Interviewer: What chemical problem does this site pose? The target is a helix-turn-helix transcriptional regulator from Lactobacillaceae, a member of a family known for binding DNA, and the binder is an antibody Fv.
Target sequence: MGISEKIKQCRKQKNLTQKDLADELHLSRKTISGWENGRGYPDIKSITQLSDIFGISVDDLLRDDNLLEHYADQDKRSLLANKIAQLHII
Starting binder, VH then VL: VH: EVKLVESGGGLVQPGGSLKLSCAASGITLSDYAMSWVRQTPEKRLEWVAYINRRGTVTYYPDTVKGRFTISRDNAKNSLYLQMSSLRSEDTAMYYCAREDVSDKDDDALDVWGAGTTVTVSS VL: DIQMTQSPSSLSASLGGKVTITCKASQDLDKELAWYQHKPGKGPRLLIQYGSKLAPDIPSRFTGSGSGRDYSFSISNLEPEDIAIYYCLQYGIPYTFGGGTQLEIK

The two are predicted to dock like this:
């Protein structure tokens, strides 16, 4: 189950609307809708907040999704940029 | 029929306090986020308070923060605005309004009351 | 805070005609913009939400369009009951109304 489906399922299990979740995160409802419909992904701060709100581990939240590979790839690019003194911002 | 009825407006001196009430009928208020919006004598609309449907999150603009407090009593199907340290610029018609917070993209303020007048005058 | 600039502040038009009102935001709204009609003695009435979506029971002669920072609202086939003040509202975080437009029908 991907992150979009997990966010929607866990939110509904807590009886939260998208606006309720957005209010707790101090984000717009459109941001939550985007996450649930694959139009964007939570950043690391939002992942930890979702873990706290849903009462599940970050690992369970990210399991079976490409987000861990995405975050690891960004760390790898940062390390490579430092070693060869190049800056690429993405 | 869905209806929101504001009350508690009146004439008050600067520095005074008032508590506005909004009674709902035809809907269950606990399903909705709620706001207070005021219309100034110059016909500007200004949002002044927001409360989510569970009452755990509130927002205020800087113009009223620290002076106004929004609250709700879902068991009484009612919304409140406690106003303190009132100023002449708080003179306005005050409306309560609901926001549909379903998982639709349509979350504008869709039902409003007819308003209650607050006049702050020395 | 988001600033909303609504134009014009007033306008006059003939019965059966068409008018257009604009709102410009200080930042991108992602279509979280609504249009309201306000008459004396009543609460504001929602006409258009999400930039262009007609609210329930609102006639299709009311239209909204726009994206980003620039939004337009039009009334075609003007009727005497359209005499009112019209407001735009951005309803993202938090809420900001435009300054209003008084419509007169001559």
């Amino acid at each position: 189950m991907g992150i979009s489906e997990k966010i929607k399922q866990c939110r509904k299990q807590k009886n939260l609307t998208q606006k309720d979740l957005a209010d707790e995160l101090h984000l717009s409802r459109k941001t939550i809708s985007g996450w649930e419909n694959g139009r964007g992904y939570p950043d690391i701060k939002s992942i930890t907040q979702l873990s706290d709100i849903f009462g599940i581990s970050v690992d369970d939240l990210l399991r079976d999704d490409n987000l861990l590979e995405h975050y690891a790839d960004q760390d790898k690019r940062s390390l490579l940029a430092n070693k060869i003194a190049q800056l690429h911002i993405i | 029929e869905v209806k929101l009825v504001e009350s508690g407006g009146g004439l008050v001196q600067p520095g005074g306090s008032l508590k506005l009430s909004c009674a709902a009928s035809g809907i269950t208020l606990s399903d909705y986020a709620m706001s207070w919006v005021r219309q100034t004598p110059e016909k500007r609309l200004e949002w002044v308070a927001y409360i989510n449907r569970r009452g755990t999150v509130t927002y205020y603009p800087d113009t009223v923060k620290g002076r106004f407090t929004i609250s709700r009593d879902n068991a009484k199907n009612s919304l409140y605005l406690q106003m303190s340290s009132l100023r002449s610029e708080d003179t306005a018609m005050y409306y309560c309004a609901r926001e549909d917070v379903s998982d639709k993209d349509d979350d504008a303020l869709d039902v409003w009351g007819a308003g209650t007048t607050v006049t702050v005058s020395s | 805070d988001i600033q909303m600039t609504q134009s014009p502040s007033s306008l006059s038009a003939s019965l059966g005609g068409k008018v257009t009102i604009t709102c410009k935001a200080s930042q991108d709204l992602d279509k979280e913009l609504a249009w309201y009609q306000h008459k004396p003695g009543k609460g504001p009435r929602l006409l258009i939400q999400y930039g262009s979506k007609l609210a329930p029971d609102i006639p299709s002669r009311f239209t909204g369009s726009g994206s980003g920072r620039d939004y337009s609202f039009s009334i075609s086939n003007l009727e005497p009951e359209d005499i009112a003040i019209y407001y735009c509202l951005q309803y993202g975080i938090p809420y900001t109304f435009g300054g209003g437009t008084q419509l007169e029908i001559k």

Designer: The site mixes opposite charges in a small space. The target's R11, K19, R29 and K30 are basic, its D20, D23 and E24 are acidic, and a loop through H26, L27 and S28 offers a less charged surface. A binder has to match each charge with its opposite and still cover that loop. In the starting model, VH Y50, N52, R53, R54, T56 and V57 in CDR-H2 face mostly the acidic side, while VH D103, D105 and D107 in CDR-H3 pair with arginines. VL is more lightly engaged, with E32 against K30 and I93 against S28. Binder numbers simply run along each chain. Every structure and every verdict here is computed, and no experiment stands behind them.

Interviewer: Start with VH N52M in CDR-H2. N52 rests against the target's D23. Suppose the edit were present. Would this binder become a poorer binder of the target?

Designer: Yes, a much poorer one, by prediction. The baseline stays as it is. The model finds no reliable placement for M52, so there are no new contacts to read. A likely reason is that methionine gives up asparagine's polarity beside an acidic residue.

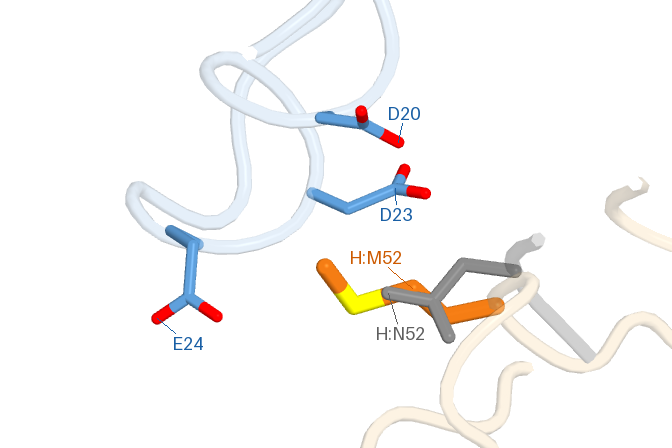
Close-up of VH N52M with target residues D20, D23 and E24; the old side chain is gray, the new one orange and the target blue. The close-ups each come from a single predicted structure, whose polar contacts are dashed; the text follows the consensus of the predictions, so the two can differ.

Interviewer: Next, three edits together: VH D107N + VL D30Q + VL P94Y. D107, in CDR-H3, has a salt bridge with the target's R29. D30, in CDR-L1, only grazes K30, and P94, in CDR-L3, has no lasting contact. Does this weaken or strengthen binding?

Designer: It strengthens it, according to the prediction, and this design becomes the baseline. N107 keeps hold of R29 through an H-bond, Q30 now packs against K30, and Y94 still finds no stable partner. Elsewhere, VH Y59 packs on H26, VH E99 forms a salt bridge with K19, and the backbone of VL G92 H-bonds to K19. Q30 loses a negative charge but covers K30 better, which may help. With three edits arriving at once, though, none can claim the gain.

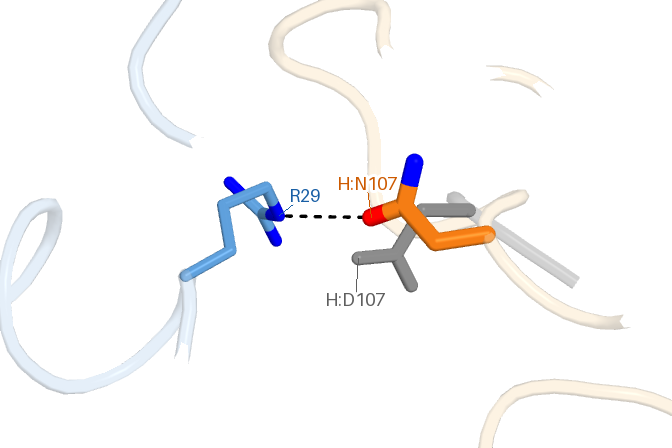
Close-up of VH D107N, showing target residue R29.

Interviewer: Now VH N52M + VH V57T + VL G92L. In the baseline, N52 packs on D23, V57 packs on D23 and E24, and G92 has that backbone H-bond to K19. Worth it?

Designer: Probably not; binding is predicted to fall a long way. The baseline is kept. None of the three new residues gets a trustworthy position in the model. N52M also does badly by itself, so it is a reasonable suspect, but this design can't say what V57T or G92L contributes.

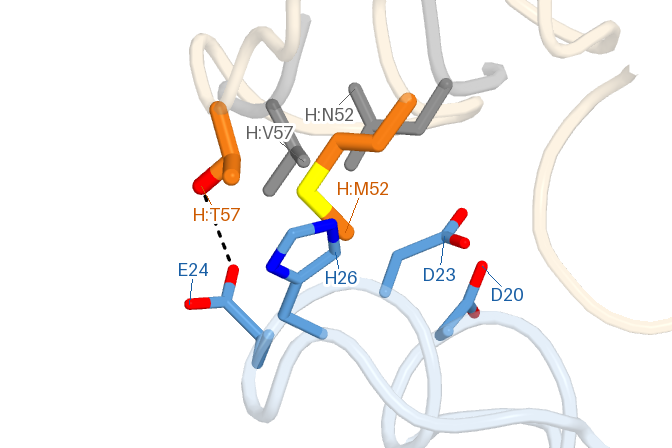
Close-up of VH N52M + V57T, showing target residues D20, D23, E24 and H26.

Interviewer: VH E99Y, then, in CDR-H3. E99 forms the salt bridge with K19. Would the binder become a poorer one with this edit?

Designer: Yes, far poorer, the model predicts, so the baseline holds. Y99 can't be placed with any confidence. Tyrosine has no negative charge to offer K19, and that is the likeliest problem.

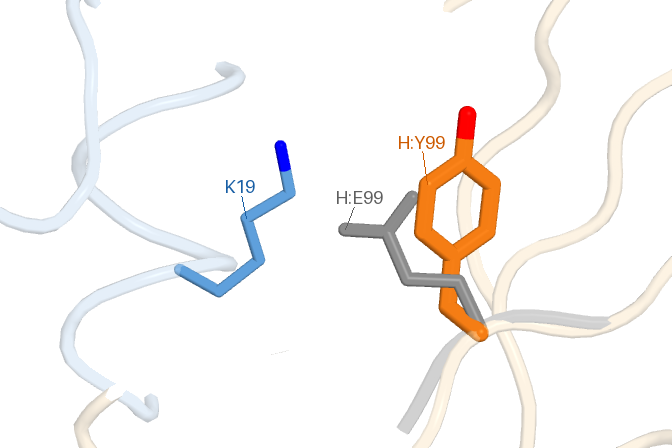
Close-up of VH E99Y near target residue K19, with the variant laid onto the earlier design's pose.

Interviewer: Over to VL I93E in CDR-L3. I93 packs on H26 and L27. Does the edit weaken or strengthen binding?

Designer: It weakens it, by prediction, and the baseline is unchanged. E93 has no lasting contact with the target. Other contacts go too: VH N52 packing on D23, the VH Y59 H-bond to the backbone of D23, and the VH N107 H-bond to R29. A charged side chain is probably a poor substitute for a greasy one against L27.

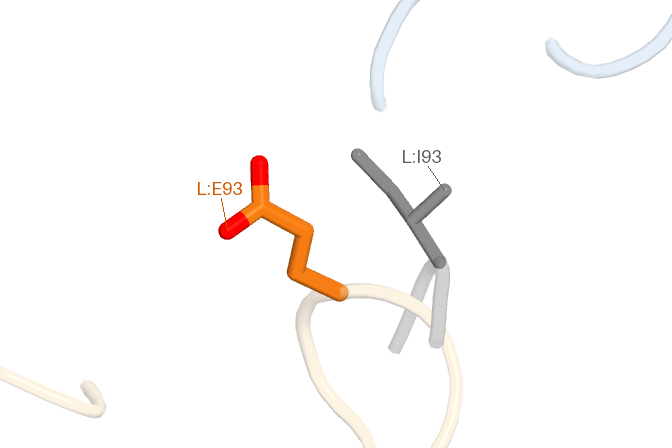
Close-up of VL I93E, with the old binder laid onto the new pose and no target residue close enough to be drawn.

Interviewer: Thinking about VH V57F in CDR-H2, where V57 packs on D23 and E24. Worth it?

Designer: Probably not; binding is predicted to drop. The baseline remains. F57 packs on D23 and H26, so it does make contact, but its neighbors lose theirs: N52 comes off D23, T56 loses its H-bond to E24, and Y59 loses its H-bond to the backbone of D23. The larger ring may be crowding them.

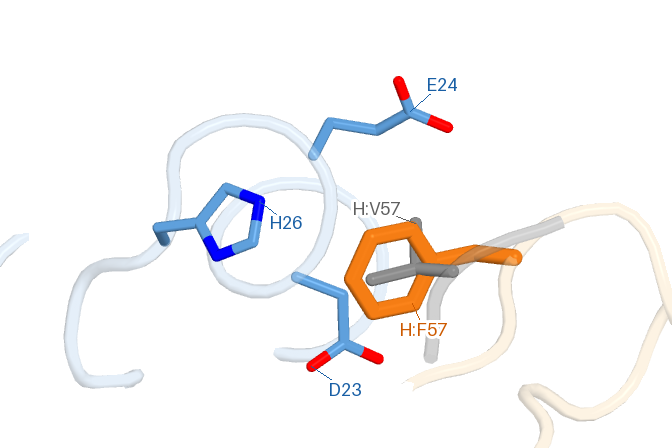
Close-up of VH V57F, showing target residues D23, E24 and H26.

Interviewer: Back to VL 93, this time with I93L. The isoleucine packs on H26 and L27. Would this make a poorer binder?

Designer: No, about as good as before, on the model's estimate. With nothing gained, the baseline stays. L93 touches H26 and L27 more lightly. Leucine and isoleucine are similar in size and equally nonpolar, which fits a steady result.

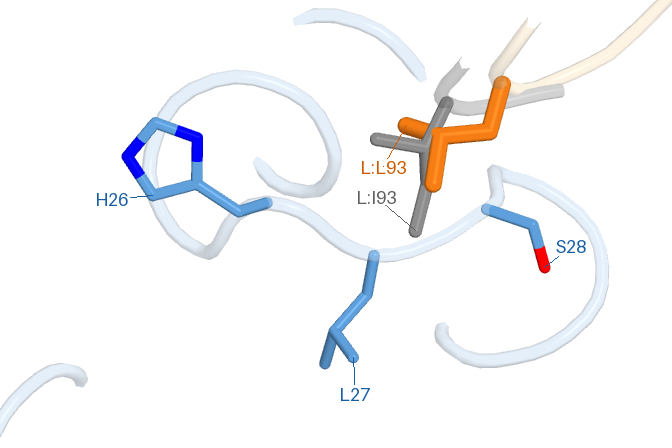
Close-up of VL I93L, showing target residues H26, L27 and S28.

Interviewer: Another set of three: VH V101N + VH N107E + VL E32Q. V101 packs on K19, and its backbone H-bonds to T17. N107 H-bonds to R29, and E32 packs on K30. Weaker or stronger?

Designer: Weaker, by prediction, and the baseline is retained. N101 loses its steady contacts. E107 gains a salt bridge with R29, Q32 still packs on K30, and VL Y94 picks up an H-bond to H26. Against that, VH D103 loses its salt bridge with R11, and Y59 loses its H-bonds to H26 and the D23 backbone. Losing V101's nonpolar side chain may matter, but the edits can't be separated.

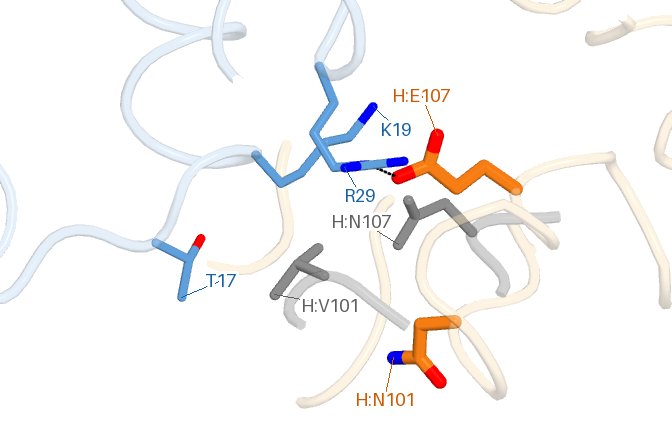
Close-up of VH V101N + N107E, showing target residues T17, K19 and R29.

Interviewer: VH Y59N in CDR-H2. Y59 packs on H26 and H-bonds to both H26 and the backbone of D23. Worth making?

Designer: Not for binding; no change is expected, so the baseline carries on. That is surprising, because N59 has no lasting contact, and the N107 H-bond to R29, the G92 backbone H-bond to K19 and I93's packing on H26 all disappear as well. The contacts don't explain why the prediction holds steady.

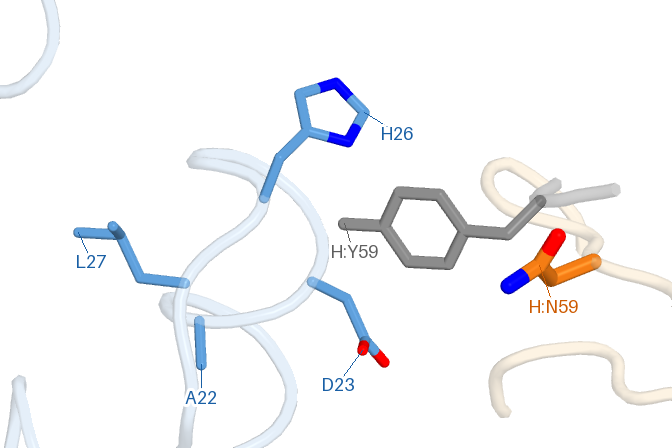
Close-up of VH Y59N, showing target residues A22, D23, H26 and L27.

Interviewer: And VH Y50G, also in CDR-H2? Y50 packs on K19 and D23 and H-bonds to D23. Would the binder be poorer for it?

Designer: Yes, very much poorer, as predicted, and the baseline stands. The model can't settle on a position for G50. Glycine has no side chain, so it can supply neither the aromatic surface nor the H-bond, and that probably accounts for the fall.

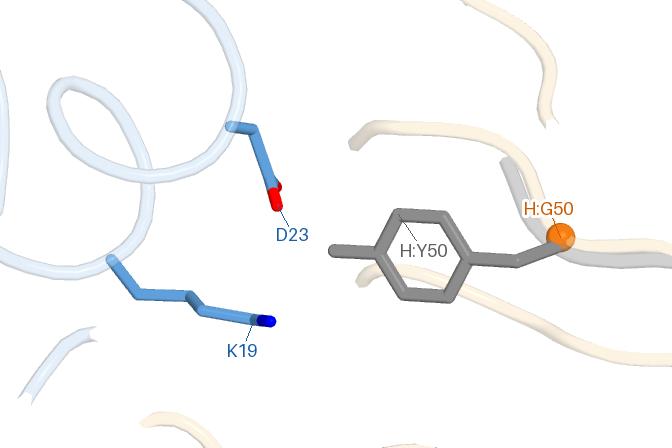
Close-up of VH Y50G near target residues K19 and D23, with the variant laid onto the earlier design's pose.

Interviewer: VH D103E in CDR-H3 keeps the charge. D103 has a salt bridge with R11, packs on T17 and Q18, and H-bonds to the backbone of Q18. Does the edit weaken or strengthen binding?

Designer: It weakens it, the prediction says. No change to the baseline. E103 keeps none of those contacts. VL E32 gains a salt bridge with R29, but N107 loses its H-bond there and I93 comes off H26. The likely lesson is that charge isn't enough here, and the longer side chain fits less well.

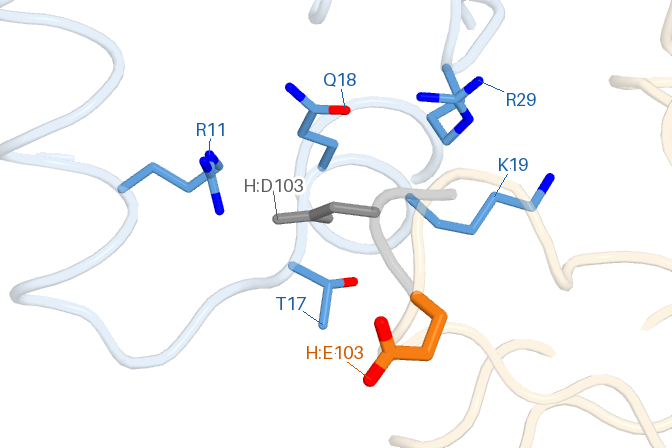
Close-up of VH D103E, showing target residues R11, T17, Q18, K19 and R29.

Interviewer: What about D103S, at the same VH position and with the same contacts at stake? Worth it?

Designer: Probably not; predicted binding goes down, and the baseline is kept. S103 only brushes R29, and E99 loses its salt bridge with K19. Serine is small and polar but uncharged, so it can't replace the salt bridge with R11.

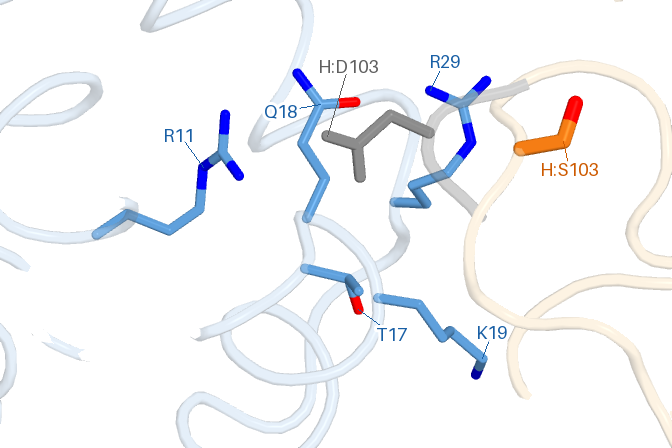
Close-up of VH D103S, showing target residues R11, T17, Q18, K19 and R29.

Interviewer: Now VL G92L alone, in CDR-L3. G92 gives a backbone H-bond to K19. Suppose the edit were present. A poorer binder?

Designer: No, a better one, by prediction, and it becomes the new baseline. L92 packs on S28 and K30. The cost is the backbone H-bond to K19, along with Y59's contacts to H26 and D23. Leucine probably helps by adding nonpolar surface where glycine has no side chain.

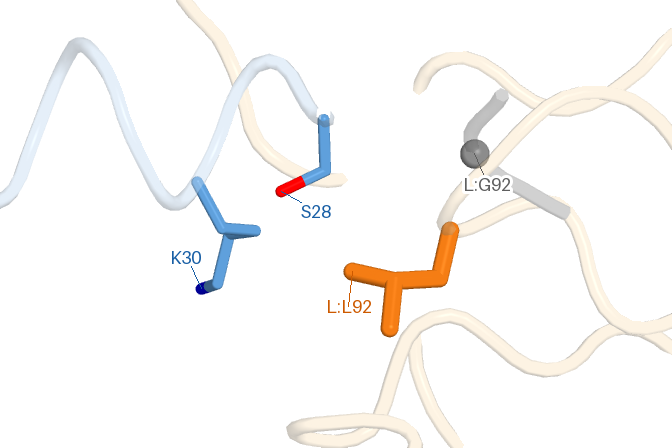
Close-up of VL G92L, showing target residues S28 and K30.

Interviewer: On that baseline, VL I93M. I93 now packs on L27. Does the edit weaken or strengthen binding?

Designer: It strengthens it, the model predicts, so the baseline moves again. M93 packs on H26, L27 and S28, and VL Y94 gains an H-bond to D23. Methionine is nonpolar like isoleucine but longer and more flexible, which may let it cover more of the loop.

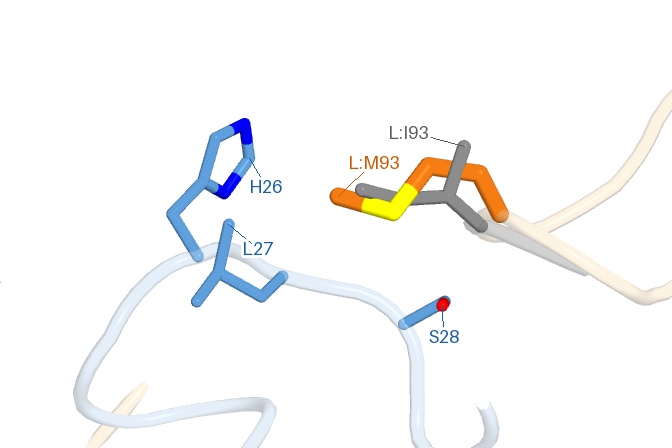
Close-up of VL I93M, showing target residues H26, L27 and S28.

Interviewer: Then VH D103Y. D103 still has its salt bridge with R11, its packing on T17 and Q18, and its H-bond to the backbone of Q18. Worth it?

Designer: Probably not; a large fall in binding is predicted, and the baseline stays. Y103 barely reaches R29. The backbone H-bonds from V101 to T17 and from K104 to R29 are lost, as is D105's salt bridge with R29. A bulky, uncharged ring is likely a poor fit where a small acid sits.

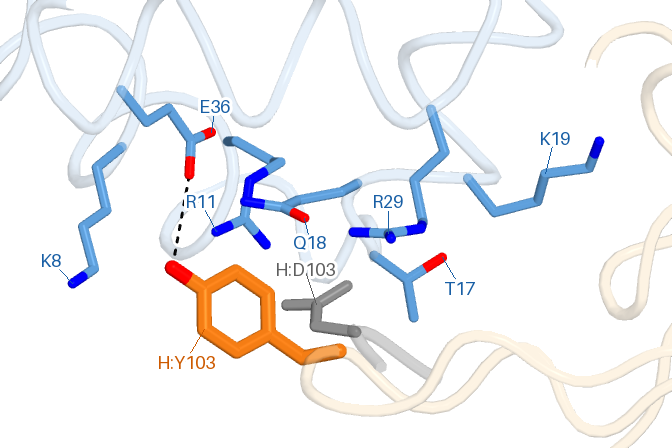
Close-up of VH D103Y, showing target residues K8, R11, T17, Q18, K19, R29 and E36.

Interviewer: So which design ends up as the overall best?

Designer: The one carrying VH D107N with VL D30Q + G92L + I93M + P94Y. It is predicted to be far better than the starting design, with a confidently modelled interface.
Final binder, VH then VL: VH: EVKLVESGGGLVQPGGSLKLSCAASGITLSDYAMSWVRQTPEKRLEWVAYINRRGTVTYYPDTVKGRFTISRDNAKNSLYLQMSSLRSEDTAMYYCAREDVSDKDDNALDVWGAGTTVTVSS VL: DIQMTQSPSSLSASLGGKVTITCKASQDLQKELAWYQHKPGKGPRLLIQYGSKLAPDIPSRFTGSGSGRDYSFSISNLEPEDIAIYYCLQYLMYYTFGGGTQLEIK

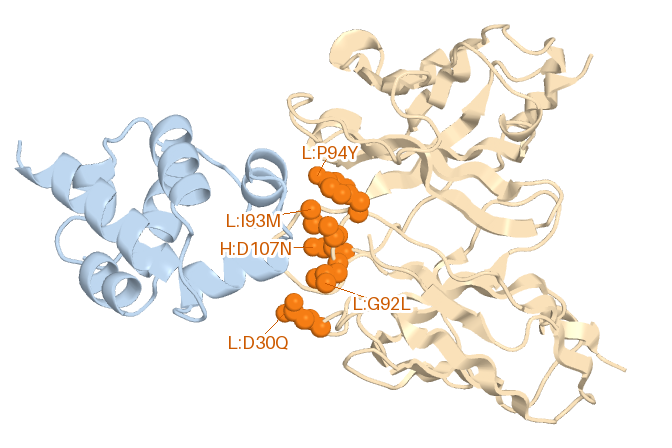
The whole final complex, with the target in pale blue, the binder in pale orange and the side chains that differ from the start as orange spheres.

Interviewer: What does this target want from a binder?

Designer: The predictions favor a polar, well-fitted CDR-H2 on the acidic side. That means keeping Y50 for its ring and its H-bond to D23, and N52 against D23. Position 57 suits a compact valine: phenylalanine is predicted to hurt, while threonine is untested alone. Y59 looks replaceable, at least by asparagine.

In CDR-H3, they favor acids facing the basic residues. D103 is the strictest case, since glutamate, serine and tyrosine all do worse, so it seems to need both the charge and the short length. E99 should not become tyrosine, although its salt bridge with K19 is absent from the final model. V101 and position 107 were changed only alongside other edits, so their own effects remain open.

In CDR-L3, they favor nonpolar side chains over the H26 to S28 loop: leucine at 92, and methionine at 93, where leucine merely holds steady and glutamate hurts. Q30 and Y94 make useful-looking contacts with K30, and with D23 and H26, but they arrived together and their separate worth is unknown.

What to avoid is a charge at VL 93, extra bulk at VH 57 or 103, and the loss of the side chain at VH 50.